The target is the SET domain-containing protein from Brevibacillus.

Target sequence: MLRIEYIEGKGRGVIAAKNIKQGTIIERSPVIVIPQNEIPYIFNTVLINYSFSWGSNETAIALGCGSLYNHSYHPNATYYTRIDDMCIVFQALENIQAGQEITIDYGWHPNAFVWE

Starting antibody, heavy-chain and light-chain variable domains, each numbered sequentially from its first residue: VH: DVQLQESGPSLVKPSQTLSLTCSVTGDSVSSGSWSWIRKFPGNRLEYMGYVIPKANIYYNPSLKSRISITRDTSKNQYYLDLNSVTTEDTATYYCANLALDYWGQGTLVTVSA VL: DIVLTQSPATLSVTPGNSVSLSCRASQSVDTLVHWYQQKSHESPRLLIKYASTRESGIPSRFSGSGSGTDFTLSINSVETEDFGMYFCQQASSYTMTFGGGTKLEIK

Here is the predicted structure of the unmutated complex.
Amino acid sequence: MLRIEYIEGKGRGVIAAKNIKQGTIIERSPVIVIPQNEIPYIFNTVLINYSFSWGSNETAIALGCGSLYNHSYHPNATYYTRIDDMCIVFQALENIQAGQEITIDYGWHPNAFVWE
Amino acid sequence: DVQLQESGPSLVKPSQTLSLTCSVTGDSVSSGSWSWIRKFPGNRLEYMGYVIPKANIYYNPSLKSRISITRDTSKNQYYLDLNSVTTEDTATYYCANLALDYWGQGTLVTVSA
Amino acid sequence: DIVLTQSPATLSVTPGNSVSLSCRASQSVDTLVHWYQQKSHESPRLLIKYASTRESGIPSRFSGSGSGTDFTLSINSVETEDFGMYFCQQASSYTMTFGGGTKLEIK
Repeated sequence: MLRIEYIEGKGRGVIAAKNIKQGTIIERSPVIVIPQNEIPYIFNTVLINYSFSWGSNETAIALGCGSLYNHSYHPNATYYTRIDDMCIVFQALENIQAGQEITIDYGWHPNAFVWE
Repeated sequence: DVQLQESGPSLVKPSQTLSLTCSVTGDSVSSGSWSWIRKFPGNRLEYMGYVIPKANIYYNPSLKSRISITRDTSKNQYYLDLNSVTTEDTATYYCANLALDYWGQGTLVTVSA
Repeated sequence: DIVLTQSPATLSVTPGNSVSLSCRASQSVDTLVHWYQQKSHESPRLLIKYASTRESGIPSRFSGSGSGTDFTLSINSVETEDFGMYFCQQASSYTMTFGGGTKLEIK
């Protein structure tokens, strides 16, 4: 179980409502895929800030809590895309205590994917 | 109420790395999308690149081998590194959000021997 | 790269008169063109987004039109605070580009 809260300095975030064991699938978030030719139309909207890279040249909005997880360089969760299932899976990297924020690494390292 | 402020050196020698900081207030660096733009002498503007929270980073292909844009959530800042500069990199550098409706004041960086 | 050609390079106008600034793209950019004003020693200011949508706080004397390759920024009854540089920008590709600018100056 998850709950959404405002976190000072970060906006909304996702909080564990119960203890979550390492390796647990936290959420399978269905996505709305934005085709490559439509992405420029969202650059000046709030949607761009909630989107994930999808495939080689698209982006996606994750439903449920999927687009609301905040970044950490020391995350307690990871995510991966399931292109054929049209979802993003969030999985605990470690035990997460009730009341802790669930965070992911947004991939801001120097070798992050680059659009061409 | 979003505010951006560039900081960094005003003079850089050729072959060195130009490093600039953008300090953001009124919004979270981690949840927004952020850009670097530069204006050359003669009023030519160049969109250098941008970062999106959970999507790919974009670098202008003319700069791809030399540019890096990074973020630090603890300081609420994002950064520009431009490697191997030449006098042709002399410009006023602006930080801005992706939509370009919020801009920093700009900082002039001169590259000279 | 998509090249944006702005004309004229310089436009001299007496305050109170109206002007039109041109931006032409080397290929279709649909309506994904934005217009900026930059006064001396200031940062650029967004005026018009998506070819024709005026940004909040921009006076109604500014308007934009166009689609495809030809775009126009119109300023009805130019005021003294309107003098400066005007840039168009396309956002139809990941490599966003700016036009070369039009300087609007007092006649």

Every structure here is a computer model, and every effect on binding is a prediction made by scoring those modelled interfaces, not a laboratory measurement.

### Trial 1: heavy-chain S28->T + S30->R

The first variant carries two CDR-H1 mutations, heavy-chain S28->T and S30->R, and the modelled interaction gets weaker. The starting antibody stays as the reference. There, S30 packs against target W108, while S28 only grazes target G9. T28 does no more than S28 did, but R30 leaves W108 and lies against target K10. Heavy-chain K54 also loses its packing on target Y50. Arginine and lysine are both positively charged, so repulsion near K10 may contribute.

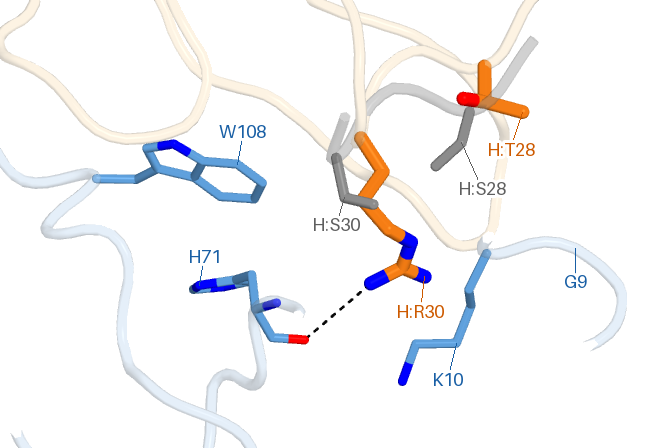
Heavy-chain S28->T and S30->R near target G9, K10, H71 and W108, with the old side chains in gray, the new ones in orange and the target in blue. Here and below, any dashes link polar atoms that lie close in one sampled model; the text follows the consensus of the predictions, so the two can differ.

### Trial 2: heavy-chain G32->S + L98->V, light-chain L32->N + S92->R

Heavy-chain G32->S and L98->V join light-chain L32->N and S92->R, a combination the calculation disfavors, so the reference is unchanged. In the reference, heavy-chain L98 in CDR-H3 packs on target F43 and I48, and light-chain L32 in CDR-L1 packs on target P40 and Y41. V98 and N32 keep only slight contact. Light-chain R92 does gain packing and an H-bond with Y41, and S32 still just brushes target N49. A likely reading is that the new polar contact doesn't repay the lost apolar packing.

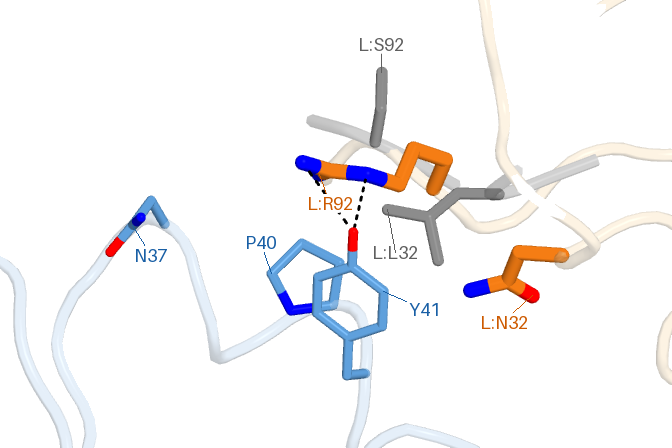
Light-chain S92->R and L32->N beside target N37, P40 and Y41.

### Trial 3: heavy-chain S33->N + P53->R + Y58->W, light-chain Y94->K

This variant combines heavy-chain S33->N, P53->R and Y58->W with light-chain Y94->K. It is predicted to destabilize the complex, and the reference stands. Some contacts improve: R53 adds a side-chain H-bond to the backbone of target N49, and N33 keeps its side-chain H-bond to N49, though the one from its backbone is lost. Elsewhere, W58 sits more loosely on target W115 than Y58 did, and light-chain K94 gives up the packing of Y94 on target I39 and F43. A charged lysine is probably a poor match for that apolar pair, but four mutations share the result.

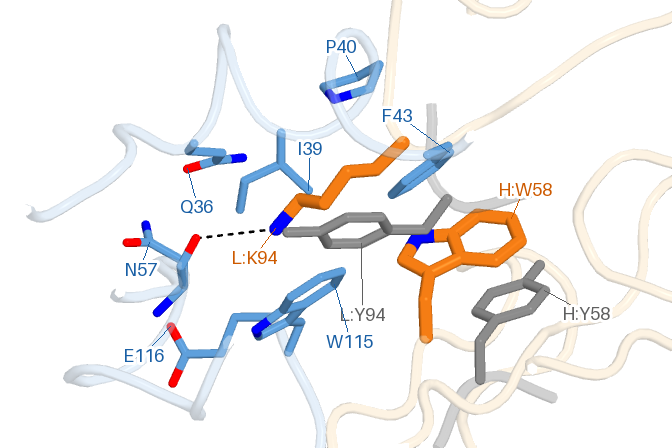
Light-chain Y94->K and heavy-chain Y58->W around target Q36, I39, P40, F43, N57, W115 and E116.

### Trial 4: heavy-chain N56->G, light-chain S93->Y + Y94->L

Here heavy-chain N56->G is made together with light-chain S93->Y and Y94->L. The modelled interaction gets stronger, and this variant becomes the new reference. The direct contacts alone wouldn't suggest it: N56 in CDR-H2 had H-bonded to target S53 and packed on F113 and W115, whereas G56 barely meets the latter two. L94 also touches its neighbors more lightly than Y94 did and loses the H-bond to the backbone of N57. However, heavy-chain A55 now forms backbone H-bonds with target S51 and W115, and heavy-chain Y50 packs on F43. Glycine is flexible, which may let the loop settle into this pairing.

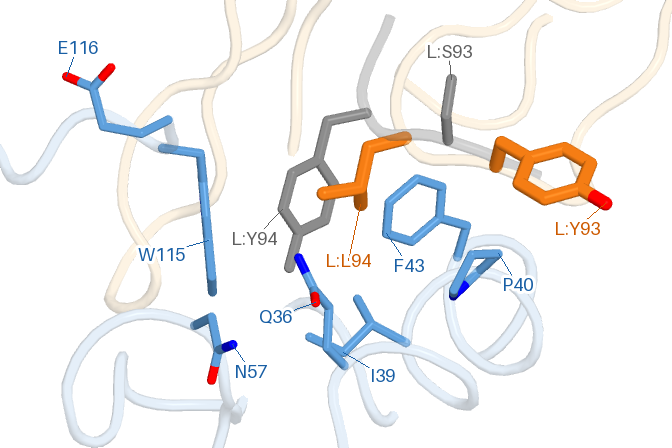
Light-chain Y94->L and S93->Y near target Q36, I39, P40, F43, N57, W115 and E116.

### Trial 5: heavy-chain S28->G + A55->R + Y58->S, light-chain Y50->F

With heavy-chain S28->G, A55->R and Y58->S plus light-chain Y50->F, the predicted binding becomes much weaker, so the reference is kept. S58 still packs on target W115, and light-chain F50 still packs on target N44, as the tyrosines did. The clearest change is at heavy-chain position 55. R55 reaches target F52 and T59 and H-bonds to T59, but the backbone H-bonds of A55 to S51 and W115 disappear. The long arginine may push the loop out of register, at a cost its new contacts don't cover.

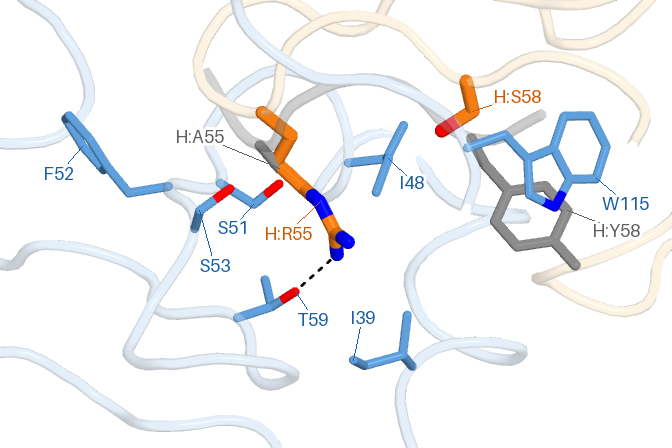
Heavy-chain A55->R and Y58->S near target I39, I48, S51, F52, S53, T59 and W115.

### Trial 6: heavy-chain S30->N + G32->S + S33->D + Y59->F

Four heavy-chain mutations, S30->N, G32->S, S33->D and Y59->F, are expected to hurt binding badly, and the reference carries on. In it, S30 packs on target W108, G32 lies close to N49, S33 H-bonds to N49 through both backbone and side chain, and Y59 packs on V114. The model can't place the variant on the target with confidence, so there are no new contacts to read, and the damage can't be assigned to any one mutation.

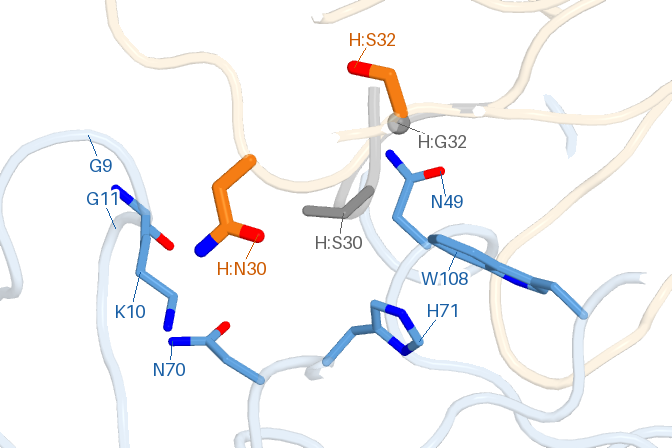
Heavy-chain S30->N and G32->S, laid onto the earlier design's pose, near target G9, K10, G11, N49, N70, H71 and W108.

### Trial 7: heavy-chain S30->A + I52->L

The pair heavy-chain S30->A and I52->L is favored by the calculation and becomes the reference. The visible contacts barely account for this. A30 touches target W108 more lightly than S30 did, L52 packs on target I48 just as I52 did, and the backbone H-bond from S33 to N49 is lost. One possibility is that apolar alanine sits more comfortably than serine beside the aromatic ring of W108.

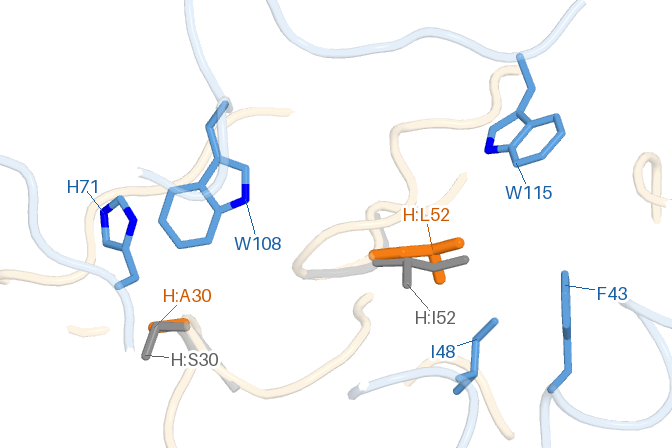
Heavy-chain I52->L and S30->A near target F43, I48, H71, W108 and W115.

### Trial 8: heavy-chain G56->P + Y58->P + L98->I, light-chain L32->D

This variant brings two prolines into CDR-H2, heavy-chain G56->P and Y58->P, along with heavy-chain L98->I and light-chain L32->D. Predicted binding drops sharply, and the reference remains in place. It has Y58 packing on target W115, L98 on F43 and I48, and light-chain L32 on P40 and Y41. The variant has no dependable placement, so the fate of these contacts is unknown. Proline is rigid, and two in one loop may spoil its shape, though the other mutations could matter as much.

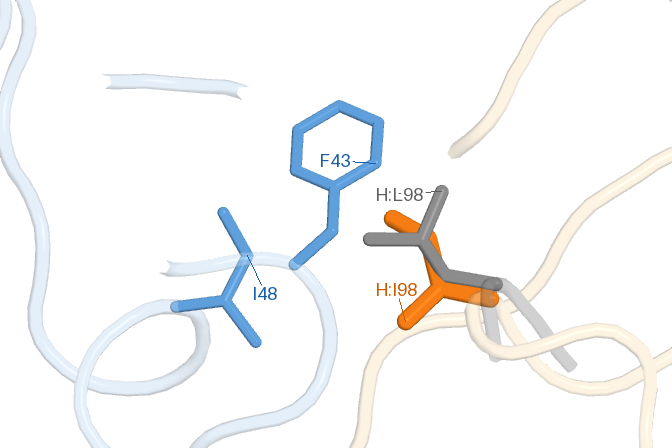
Heavy-chain L98->I beside target F43 and I48.

### Trial 9: heavy-chain S31->D + Y58->R, light-chain L32->V

Heavy-chain S31->D and Y58->R, with light-chain L32->V, are predicted to destabilize the complex strongly. The reference doesn't change. Oddly, R58 keeps the packing on target W115 and adds a side-chain H-bond to the backbone of E116, while D31 makes only passing contact with K10, N49 and Y106. Light-chain V32, shorter than leucine, holds Y41 but loses P40, even as light-chain L94 picks up packing on Q36, I39 and P40. These contacts don't explain so large a loss.

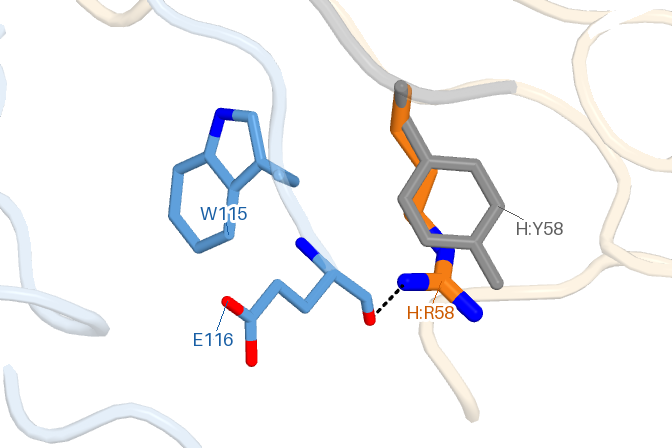
Heavy-chain Y58->R near target W115 and E116.

### Trial 10: heavy-chain G32->N, light-chain S92->W

Heavy-chain G32->N and light-chain S92->W together leave the predicted binding about where it was, so the reference is retained. Both new side chains find partners: N32 H-bonds to target N49, where G32 only touched it, and W92 packs on target P40 and Y41, where S92 merely brushed P40. Meanwhile heavy-chain K54 loses its side-chain H-bond to the backbone of N49. Gain and loss may roughly cancel.

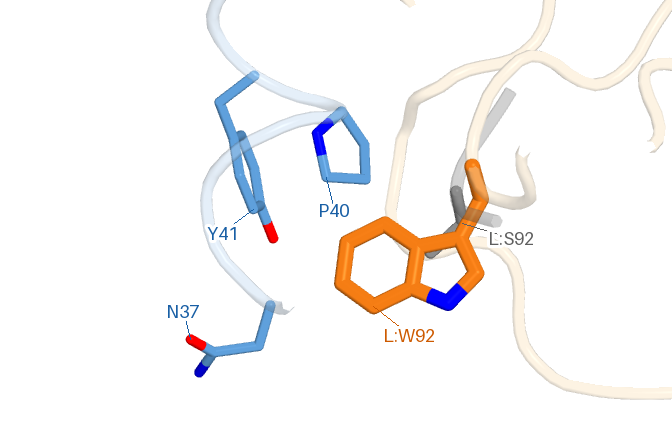
Light-chain S92->W near target N37, P40 and Y41.

### Trial 11: heavy-chain P53->L, light-chain Y50->N

The change from heavy-chain P53->L plus light-chain Y50->N is also close to neutral in the calculation, and the reference holds. L53 keeps the packing of P53 on target N49 and Y106 and its backbone H-bond to W108, and now packs on W108 too. Light-chain N50 no longer holds target N44, which Y50 had packed against. Heavy-chain K54 trades its H-bonds to S53 and N49 for one to the backbone of S67. The extra apolar contact from leucine may be offset by these losses.

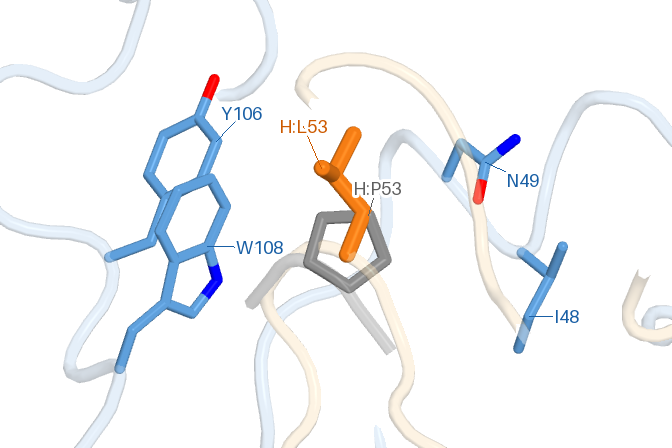
Heavy-chain P53->L near target I48, N49, Y106 and W108.

### Trial 12: heavy-chain S28->L + G32->S, light-chain T31->L + S92->M

Heavy-chain S28->L and G32->S combine with light-chain T31->L and S92->M. This variant is expected to help binding and takes over as the reference. L28 packs on target G9 and K10, where S28 made no steady contact, and light-chain M92 packs on target Y41. S32 only brushes N49, and light-chain L31 meets nothing steadily. The backbone H-bond from heavy-chain S33 to N49 returns, though K54 loses its own to the N49 backbone. Larger apolar side chains at heavy-chain 28 and light-chain 92 probably cover more of the target, but their shares can't be separated.

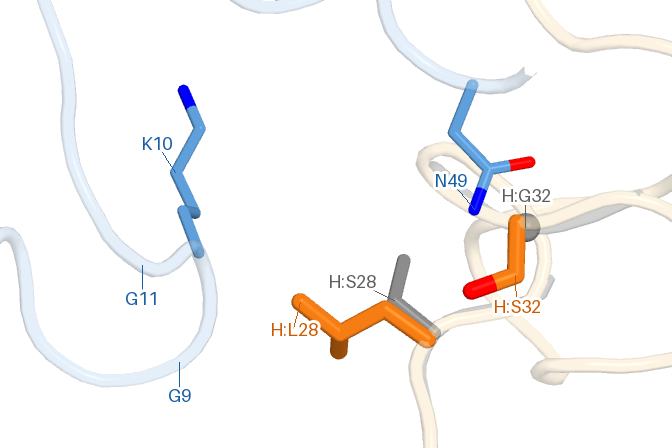
Heavy-chain S28->L and G32->S near target G9, K10, G11 and N49.

### Trial 13: heavy-chain Y50->I + L52->H + K54->E

Three CDR-H2 mutations, heavy-chain Y50->I, L52->H and K54->E, make the modelled interaction far weaker, leaving the reference as it was. There, Y50 packs on target F43, L52 on I48, and K54 on Y50, F52 and Y106, with a backbone H-bond to S53. The variant can't be docked with confidence, so its contacts can't be compared. K54->E reverses a charge in the middle of this patch, which may be part of the problem.

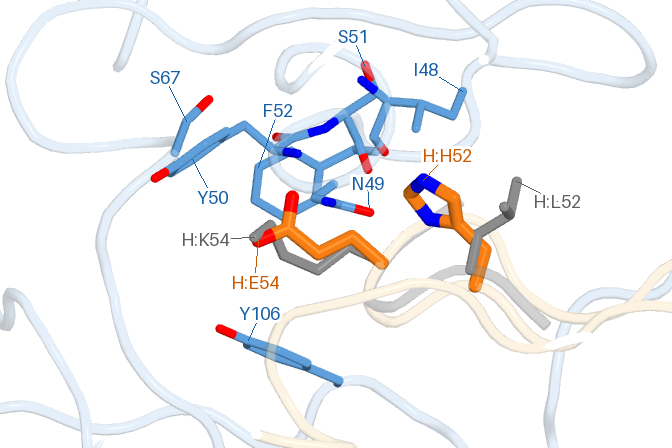
Heavy-chain K54->E and L52->H, laid onto the earlier design's pose, near target I48, N49, Y50, S51, F52, S67 and Y106.

### Trial 14: heavy-chain L28->A + Y59->W

Heavy-chain L28->A and Y59->W are disfavored by the calculation, and the reference is kept. A28 loses the packing of L28 on target G9 and K10, most simply because alanine is too short to reach them. W59 loses the contact Y59 had with V114. Further along CDR-H2, backbone H-bonds from K54 to S53 and from A55 to W115 also vanish, so the loss isn't due to position 28 alone.

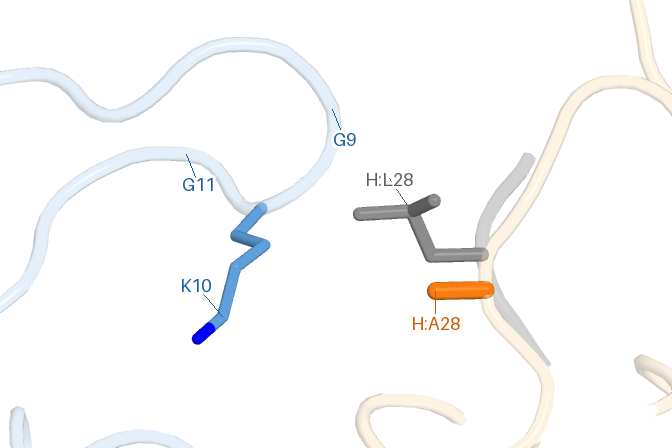
Heavy-chain L28->A near target G9, K10 and G11.

### Trial 15: heavy-chain S32->Q + A55->Y + A99->W

Heavy-chain S32->Q, A55->Y and A99->W are together predicted to weaken binding greatly, and the reference stays. Yet contacts are plentiful. Q32 H-bonds to target N49, W99 H-bonds to the backbone of F43, and Y55 packs broadly, from I39 and I48 to T59 and W115. What goes missing is the backbone H-bond from position 55 to W115 and the one from K54 to S53. Fitting such bulk at positions held by alanine may strain the interface.

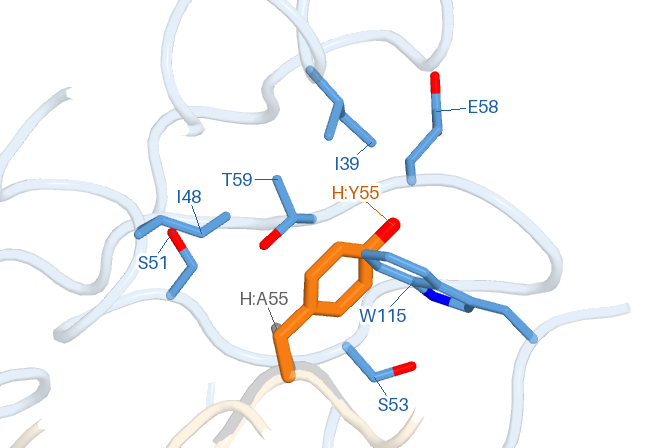
Heavy-chain A55->Y near target I39, I48, S51, S53, E58, T59 and W115.

### The best design

The best design is the variant from Trial 12, predicted to bind far more strongly than the starting antibody.

Final sequence: VH: DVQLQESGPSLVKPSQTLSLTCSVTGDLVASSSWSWIRKFPGNRLEYMGYVLPKAGIYYNPSLKSRISITRDTSKNQYYLDLNSVTTEDTATYYCANLALDYWGQGTLVTVSA VL: DIVLTQSPATLSVTPGNSVSLSCRASQSVDLLVHWYQQKSHESPRLLIKYASTRESGIPSRFSGSGSGTDFTLSINSVETEDFGMYFCQQAMYLTMTFGGGTKLEIK

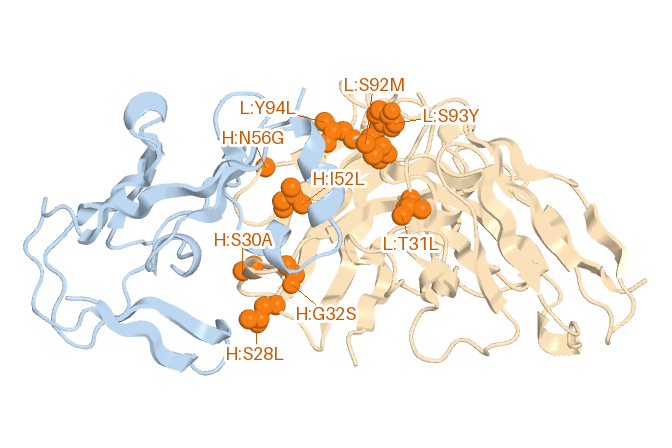
The whole final complex, with the target in pale blue, the binder in pale orange and the side chains that differ from the start as orange spheres.

### What this target wants from a binder

The predictions favor a heavy-chain CDR-H2 that lies along the target with its backbone H-bonds to S51, S53, F113 and W115 intact. Small residues suit its turn: alanine at 55, where arginine and tyrosine both appear in much weaker variants, and glycine at 56, where proline does too. K54 is best left as lysine among Y50, F52 and Y106, and Y58 as tyrosine on W115, since every variant that replaces either one scores worse, though never as a single change.

Apolar side chains are favored against the target's own apolar and aromatic surface: leucine at heavy-chain 98 for F43 and I48, leucine at 52 for I48, and leucine at light-chain 32 for P40 and Y41. Leucine at heavy-chain 28 covers G9 and K10, and alanine at 30 fits beside W108 better than arginine or asparagine appears to. Serine at 33 serves N49 well. Light-chain 92 favors methionine, tolerates tryptophan and does less well in a variant with arginine.

Some positions are more forgiving: heavy-chain 53 accepts leucine, and light-chain 50 accepts asparagine, with little predicted change. The main things to avoid are bulk at heavy-chain 55, proline in CDR-H2 at 56 or 58, and charged or polar replacements for the apolar contacts. Because the mutations came in groups, these are leanings rather than proven rules. New contacts alone are also a poor guide, since several variants gain them and still score worse.